The target was GDP-mannose pyrophosphatase from Spirochaetes bacterium DG_61, possibly a single domain of it: MSIHHKQFELPGGKKGNYFYMHTRGSAMTIPVAEDGKILLVKQYRYLMDEASLEIPCGGIKDGQSEEDAARAELIEETGYDCKKLKRVGGFVPYNGLSDEYCTVFIAWNLSKVEANPDETEQIEVVPLSPEEIDRLIQKNRILDGMSIAGWTLARNHIK

The starting binder was a nanobody: QVQLAETGGGLVQPGGARTLSCAASESIFSTYFTGWYRQAPGKPRELVAEISSGGGTKYGDSLKGRFTISRDNAANTVNLQMNNLAPEDTALYYCNAVYILDGERREYWGQGTQVTVSS

Modelled complex:
């Protein structure tokens, strides 16, 4: 992540400046359990000063494909791997601030990993039906904009 | 192309044990779910055991406890320990690797190894 400066031309030949944050992008993974529930994660967000229900998502690292990032973040945040992964779209989280593009995946055939890493953060997994997620968004109980956007893209692929 | 080669089959006395091994021609275990299926004559192929890339395991009905799947990533092998074998376990045992990305099923099968439990 870095701050970039670009000059551009305005009408009349004048110059403007634009500053933005550069990123490799992110990958979001909607994990569908065997019973049709979606594995959300619950994390404390300092700026919200409360716990936030979110879809697993993380930054893409150097040399990492979008699908590898999606799978890695799923494992890290939920402790589950997946046999089936499908790209369903993407979105730009904040086009006025950053060039970030978030690629959205759905994961099926989940399998819990056995490893307990020493350094990974512990995040509470909250299984919810698709209908419960719809309701929580409508009642303003899910406030993470990236989760709302990713859910919107994925919802029609989930029964 | 990925090739899977099973070893360890053969004739076993009832109550006996046997370890099957599946060697992959290249490193696939970081991506693929791998495992064992079996097929007895006149029956459909069925899951025996499967291990995820992250180490999670799944077993066919009533096989957990007698059969144990494990994996050696450095050797590129997935192994099946079978204990307390009975004539009903007689089958052709196949190694499998599978991953599905964007609707594309990437799947490999070995040629199989026969396990025969005498009656």
């Amino acid at each position: 992540m870095s701050i970039h400066h670009k000059q551009f031309e305005l009408p009349g030949g004048k110059k403007g400046n634009y500053f933005y944050m550069h990123t490799r992008g992110s990958a979001m993974t909607i994990p569908v359990a065997e019973d049709g529930k979606i594995l959300l994660v619950k994390q404390y967000r300092y700026l919200m000063d409360e716990a936030s229900l979110e879809i697993p998502c993380g930054g893409i690292k150097d040399g990492q494909s979008e699908e590898d990032a999606a799978r890695a973040e799923l494992i890290e945040e939920t402790g589950y791997d997946c046999k089936k992964l499908k790209r369903v779209g993407g979105f730009v989280p904040y086009n006025g601030l950053s060039d970030e593009y978030c690629t959205v995946f759905i994961a099926w055939n989940l399998s819990k990993v056995e490893a307990n890493p020493d350094e990974t953060e512990q995040i509470e997994v909250v299984p919810l039906s698709p209908e419960e997620i719809d309701r929580l968004i409508q009642k303003n109980r899910i406030l993470d904009g990236m989760s709302i956007a990713g859910w919107t893209l994925a919802r029609n692929h989930i029964k | 192309q990925v090739q899977l080669a099973e070893t360890g089959g053969g004739l076993v006395q009832p109550g006996g044990a046997r370890t099957l091994s599946c060697a992959a021609s290249e490193s696939i275990f970081s991506t693929y779910f791998t495992g064992w299926y079996r097929q007895a004559p006149g029956k459909p192929r069925e899951l025996v055991a499967e291990i995820s890339s992250g180490g999670g395991t799944k077993y066919g009905d009533s096989l957990k406890g007698r059969f144990t799947i494990s994996r050696d990533n450095a050797a590129n092998t997935v192994n099946l320990q079978m204990n307390n074998l009975a004539p009903e376990d007689t089958a052709l045992y196949y190694c499998n690797a599978v991953y599905i990305l964007d609707g594309e099923r990437r799947e490999y099968w070995g040629q199989g190894t026969q396990v025969t439990v005498s009656s």

The site on the target combined a helical patch (Glu67, Arg71, Ile75) with a strand running from Asp81 to Arg87, bordered by Ser111, Lys112 and Val113. Residues are numbered sequentially along each chain, not by an antibody scheme. All structures and binding effects here were computed from models, not measured. Each variant was built on and compared with the template, the best design up to that point.

## Variant 1: T31S

The binder's Thr31, in CDR1, hydrogen-bonded through its backbone to the target's Arg71. Changing it to serine was expected to reduce affinity, and the variant could not be placed reliably on the target. Serine has the same backbone, so the lost methyl group may have helped shape the loop.

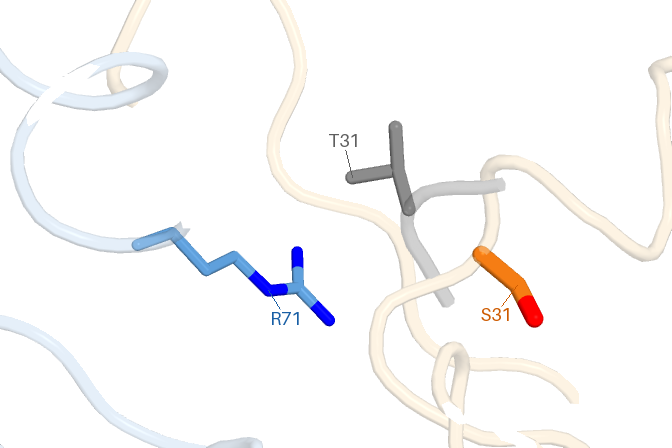
T31S overlaid on the template's pose near Arg71, with the old side chain gray, the new one orange and the target blue. The close-ups each come from a single predicted structure, whose polar contacts are dashed; a bond that most other predictions lack is treated as absent in the text.

## Variant 2: V98I/Y99W

In CDR3, Val98 rested against the target's Lys83, and Tyr99 against Arg71 and Lys83. The pair of substitutions was expected to enhance affinity, and it became the template.

Ile98 stayed on Lys83, while Trp99 kept tyrosine's partners and also reached Cys82 and Leu85. The larger ring plausibly covered more of the surface between helix and strand, where arginine and lysine offer long nonpolar stems. Its share of the gain could not be separated from isoleucine's.

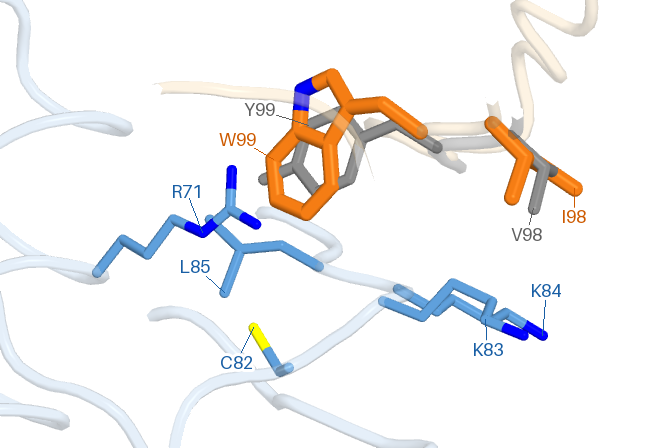
Y99W and V98I with the target's Arg71, Cys82, Lys83, Lys84 and Leu85.

## Variant 3: I100S

The binder's Ile100 paired its backbone with the target's Lys83 and Leu85 and laid its side chain against Lys84. Serine here was expected to reduce affinity sharply, and no dependable pose emerged. Isoleucine favors an extended backbone and offers a sizeable nonpolar surface, so it probably supported the pairing in ways serine could not.

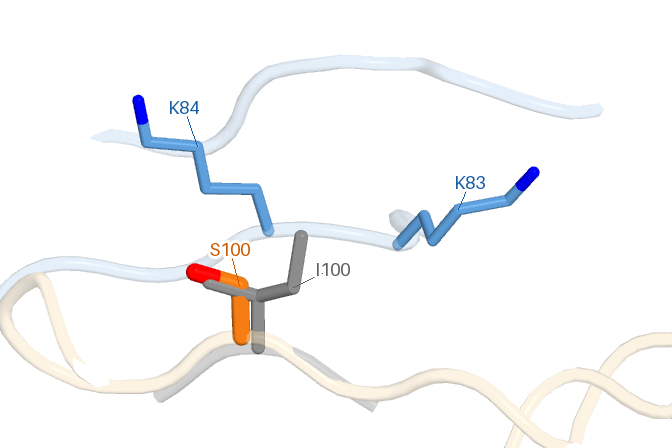
I100S beside the target's Lys83 and Lys84.

## Variant 4: E50N/I98L

Both positions faced the target's Lys83: Glu50 in CDR2 formed a salt bridge with it, and Ile98 leaned on it. A large drop in affinity was expected, with the binding pose left uncertain. Asparagine removed the negative charge and leucine moved the side chain's branch point, and either might have been responsible.

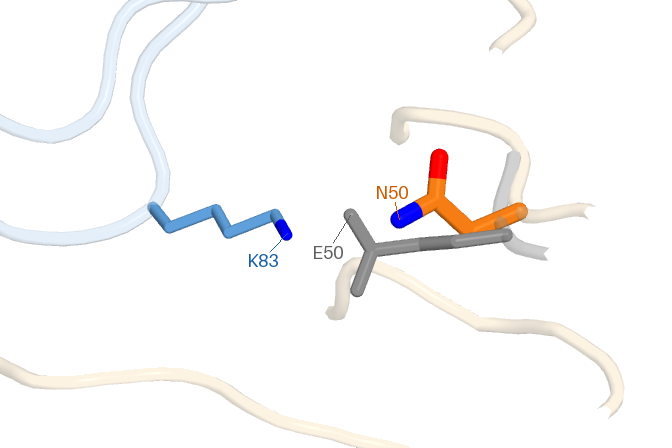
E50N next to the target's Lys83.

## Variant 5: G54M

Gly54, in CDR2, made a backbone hydrogen bond to the target's Asp81. Methionine was expected to leave affinity about the same, so the template stayed. The new side chain reached the target's Ile75 and Val113, but the hydrogen bond disappeared, and the two effects may have cancelled.

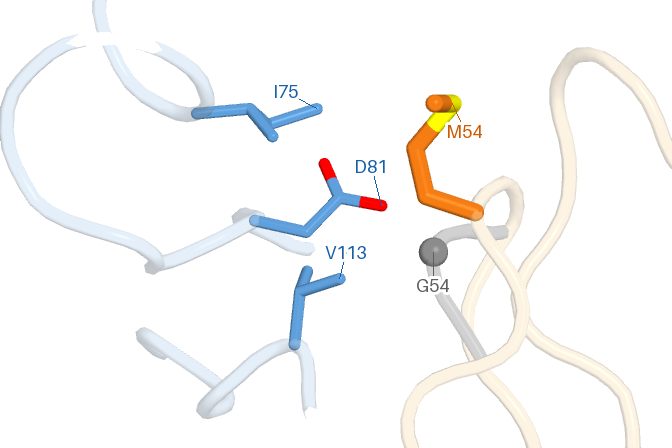
G54M with the target's Ile75, Asp81 and Val113.

## Variant 6: I98Y

Tyrosine replaced the isoleucine that lay against the target's Lys83. This was expected to reduce affinity greatly, and modelling found no convincing complex. Valine and isoleucine had both fitted, which suggested room for a compact, branched side chain but not a bulky ring.

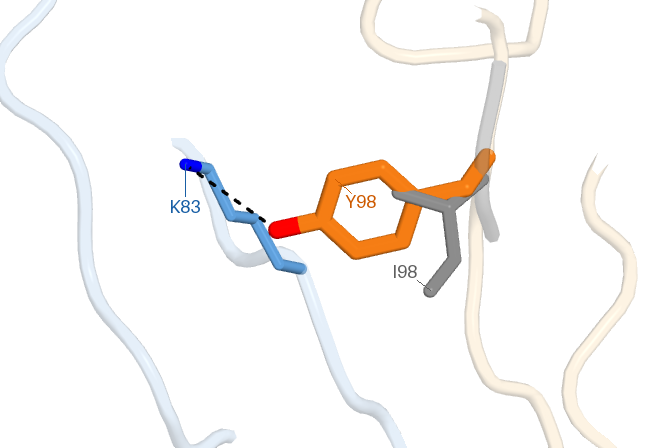
I98Y beside the target's Lys83.

## Variant 7: F33Y/I100V

Phe33, in CDR1, sat against the target's Asp81, Cys82, Lys83 and Ser111, while Ile100 paired with the strand and touched Lys84. Together the substitutions were expected to reduce affinity steeply, and the pose became unreliable. One added a hydroxyl and the other trimmed a carbon, but this variant alone could not show which mattered.

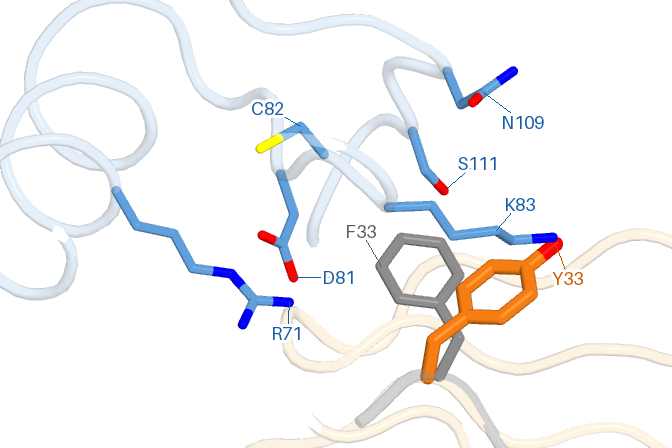
F33Y overlaid on the template's pose, among target residues including Asp81, Cys82, Lys83 and Ser111.

## Variant 8: F33Y

Here tyrosine was the only change, replacing the phenylalanine nestled between the target's strand and Ser111. The expected loss of affinity was again large, with no trustworthy pose. F33Y was therefore enough to upset this template, and the effect of I100V remained unknown. Perhaps the hydroxyl could not find room or a partner in this particular arrangement.

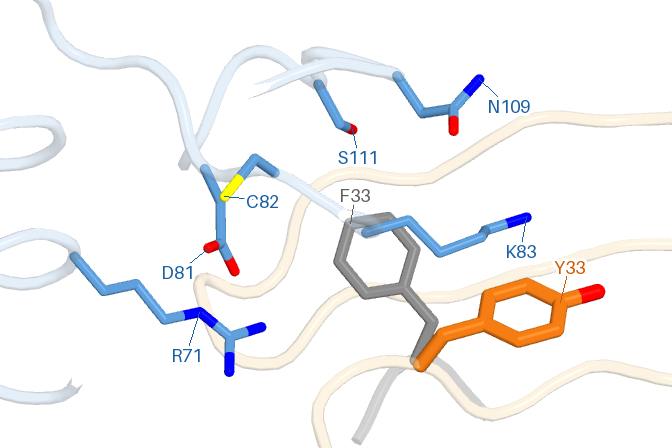
F33Y alone, overlaid on the template's pose near the target's Asp81, Cys82, Lys83 and Ser111.

## Variant 9: S53E/D102E

Ser53, in CDR2, hydrogen-bonded to the target's Arg71 and Asp81. Asp102, in CDR3, paired its backbone with Leu85 and hydrogen-bonded to the backbone of Arg87. Glutamate at both was expected to reduce affinity severely, and the model did not settle on a complex.

Glu53 may have been repelled by Asp81, or Glu102 may have been too long to keep its hydrogen bond. Neither was tested alone.

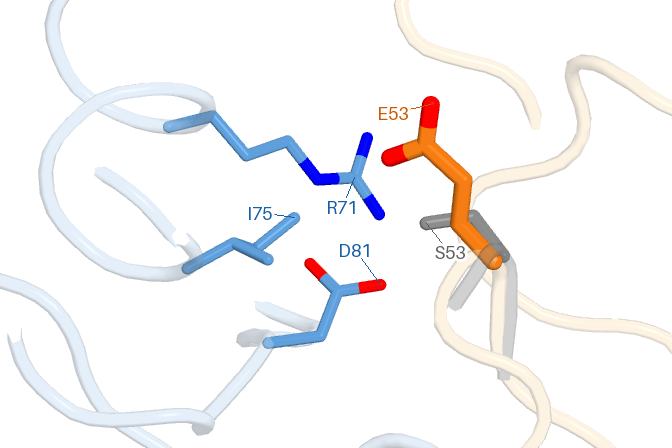
S53E overlaid on the template's pose, with the target's Arg71, Ile75 and Asp81.

## Variant 10: G54A/R106S

Gly54 offered its backbone to the target's Asp81, whereas Arg106, in CDR3, had no lasting contact with the target. This combination was expected to enhance affinity and was carried forward as the template.

Unlike methionine, Ala54 kept the hydrogen bond, and it added contact with Asp81 and Val113. Ser106 stayed clear of the target, though losing a positive charge might have helped near such a basic site. The gain could not be assigned to either substitution.

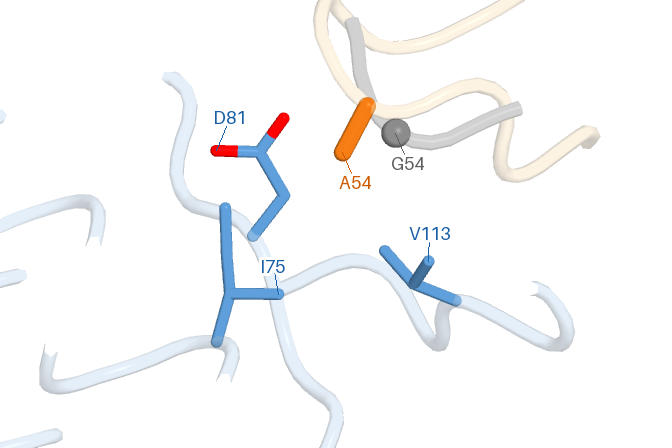
G54A with the target's Ile75, Asp81 and Val113.

## Variant 11: T31S

On the updated template, serine again replaced Thr31, whose backbone bonded to the target's Arg71. This time it was expected to reduce affinity by a wide margin, once more without a credible pose. The contacts did not explain why, but the repeat supported a structural role for threonine's methyl group.

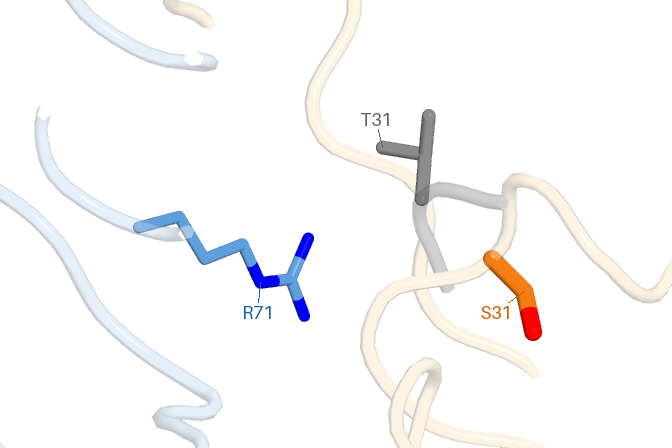
T31S overlaid on the template's pose beside the target's Arg71.

## Variant 12: F33Y

Phe33 still touched the target's Asp81, Cys82, Lys83 and Ser111 when tyrosine was tried on the template carrying G54A/R106S. Little change in affinity was expected, and phenylalanine was retained.

Tyr33 hydrogen-bonded to Ser111 and the backbone of Cys82 but lost touch with Asp81, while the binder's Ala54 gained contact with Ile75. The hydroxyl's new bonds may only have repaid the cost of burying it. Tolerance of tyrosine evidently depended on the rest of the binder.

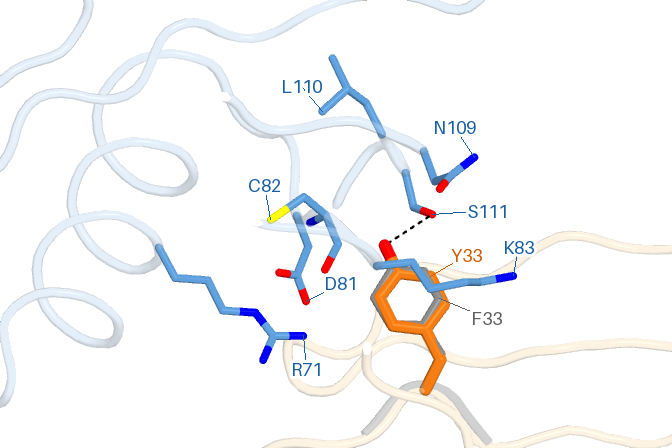
F33Y among target residues including Asp81, Cys82, Lys83 and Ser111.

## Variant 13: T34I

Thr34, in CDR1, made no consistent contact with the target. Isoleucine in its place was expected to enhance affinity, and this variant became the template.

Ile34 did not engage the target either, and the binder's Ser53 and Ala54 lost their hydrogen bonds to Asp81, so the contacts did not account for the gain. A more hydrophobic side chain may have packed better within the nanobody and steadied neighboring Phe33.

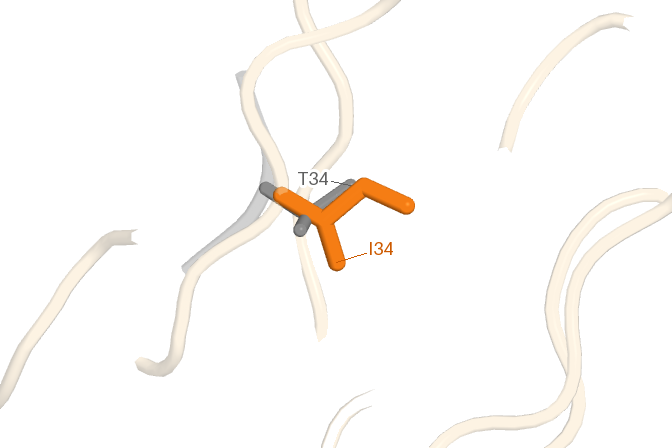
T34I, with no target residue close enough to be drawn.

## Variant 14: E50F/L101Y

Glu50 formed the salt bridge to the target's Lys83, and Leu101, in CDR3, lay against Glu67 and Leu85. Aromatic residues at both positions were expected to reduce affinity markedly, and no reliable pose was found. As in E50N/I98L, the salt bridge was sacrificed, making it a suspect, but tyrosine could also have crowded the strand.

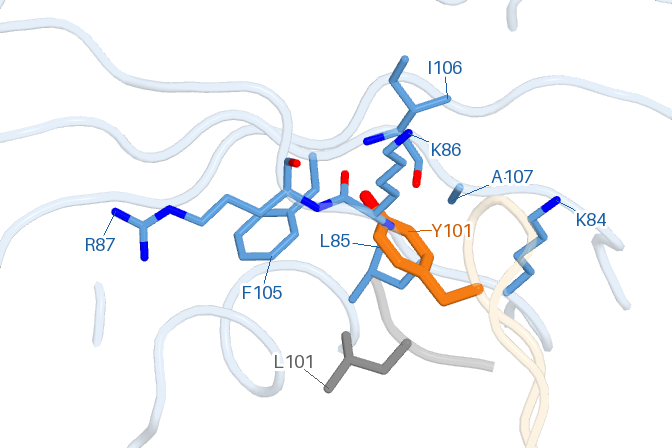
L101Y overlaid on the template's pose, near target residues including Lys84, Leu85, Lys86 and Arg87.

## Variant 15: T57D

Thr57, in CDR2, only grazed the target's Ser111 and Lys112. With aspartate, affinity was expected to be essentially unchanged, and the template was kept. Asp57 remained just as peripheral, probably too distant or exposed to benefit from the lysine's charge.

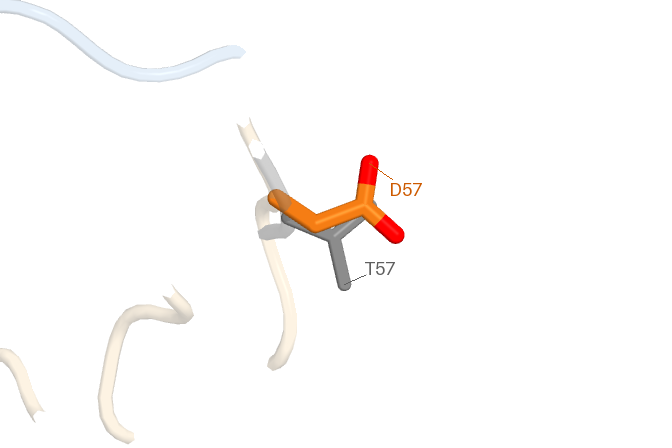
T57D, with no target residue near enough to be shown.

## The final design and what the target favors

The best design overall carried T34I/G54A/V98I/Y99W/R106S: QVQLAETGGGLVQPGGARTLSCAASESIFSTYFIGWYRQAPGKPRELVAEISSAGGTKYGDSLKGRFTISRDNAANTVNLQMNNLAPEDTALYYCNAIWILDGERSEYWGQGTQVTVSS

Its interface was modelled with confidence, and it was expected to enhance affinity greatly over the starting nanobody.

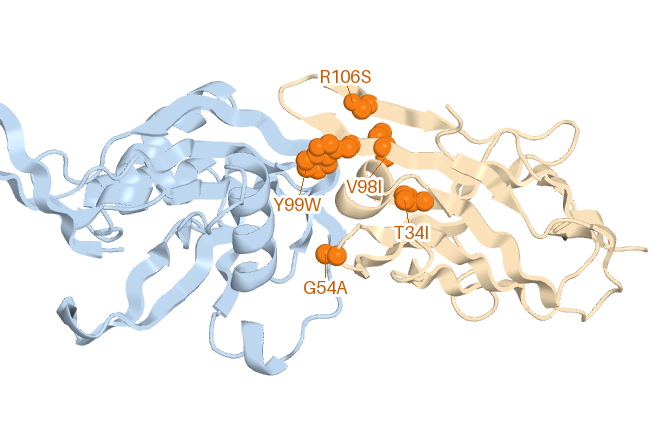
The final complex, with the target pale blue, the binder pale orange and the side chains that differ from the start as orange spheres.

The predictions favored a CDR3 that paired with the target's strand through the backbones of Ile100 and Asp102. Around that pairing, they favored branched Ile98 against Lys83, a broad Trp99 ring between Arg71 and Leu85, and nonpolar Ile100 and Leu101 against Lys84 and Leu85.

The target's Lys83 was the hub, also meeting the binder's aromatic Phe33 and acidic Glu50. Small residues suited the nearby CDR2 turn: in the final model, Ser52 hydrogen-bonded to Asp81, Ser53 to Arg71, and Ala54 touched Asp81 and Val113. In CDR1, threonine was preferred at 31 and hydrophobic isoleucine at 34, away from the target.

The predictions argued against serine at 31 or 100 and tyrosine at 98, while tyrosine at 33 was neutral at best. Removing the charge at 50, lengthening 53 and 102, and putting a ring at 101 also looked risky, though each was tested only alongside another substitution.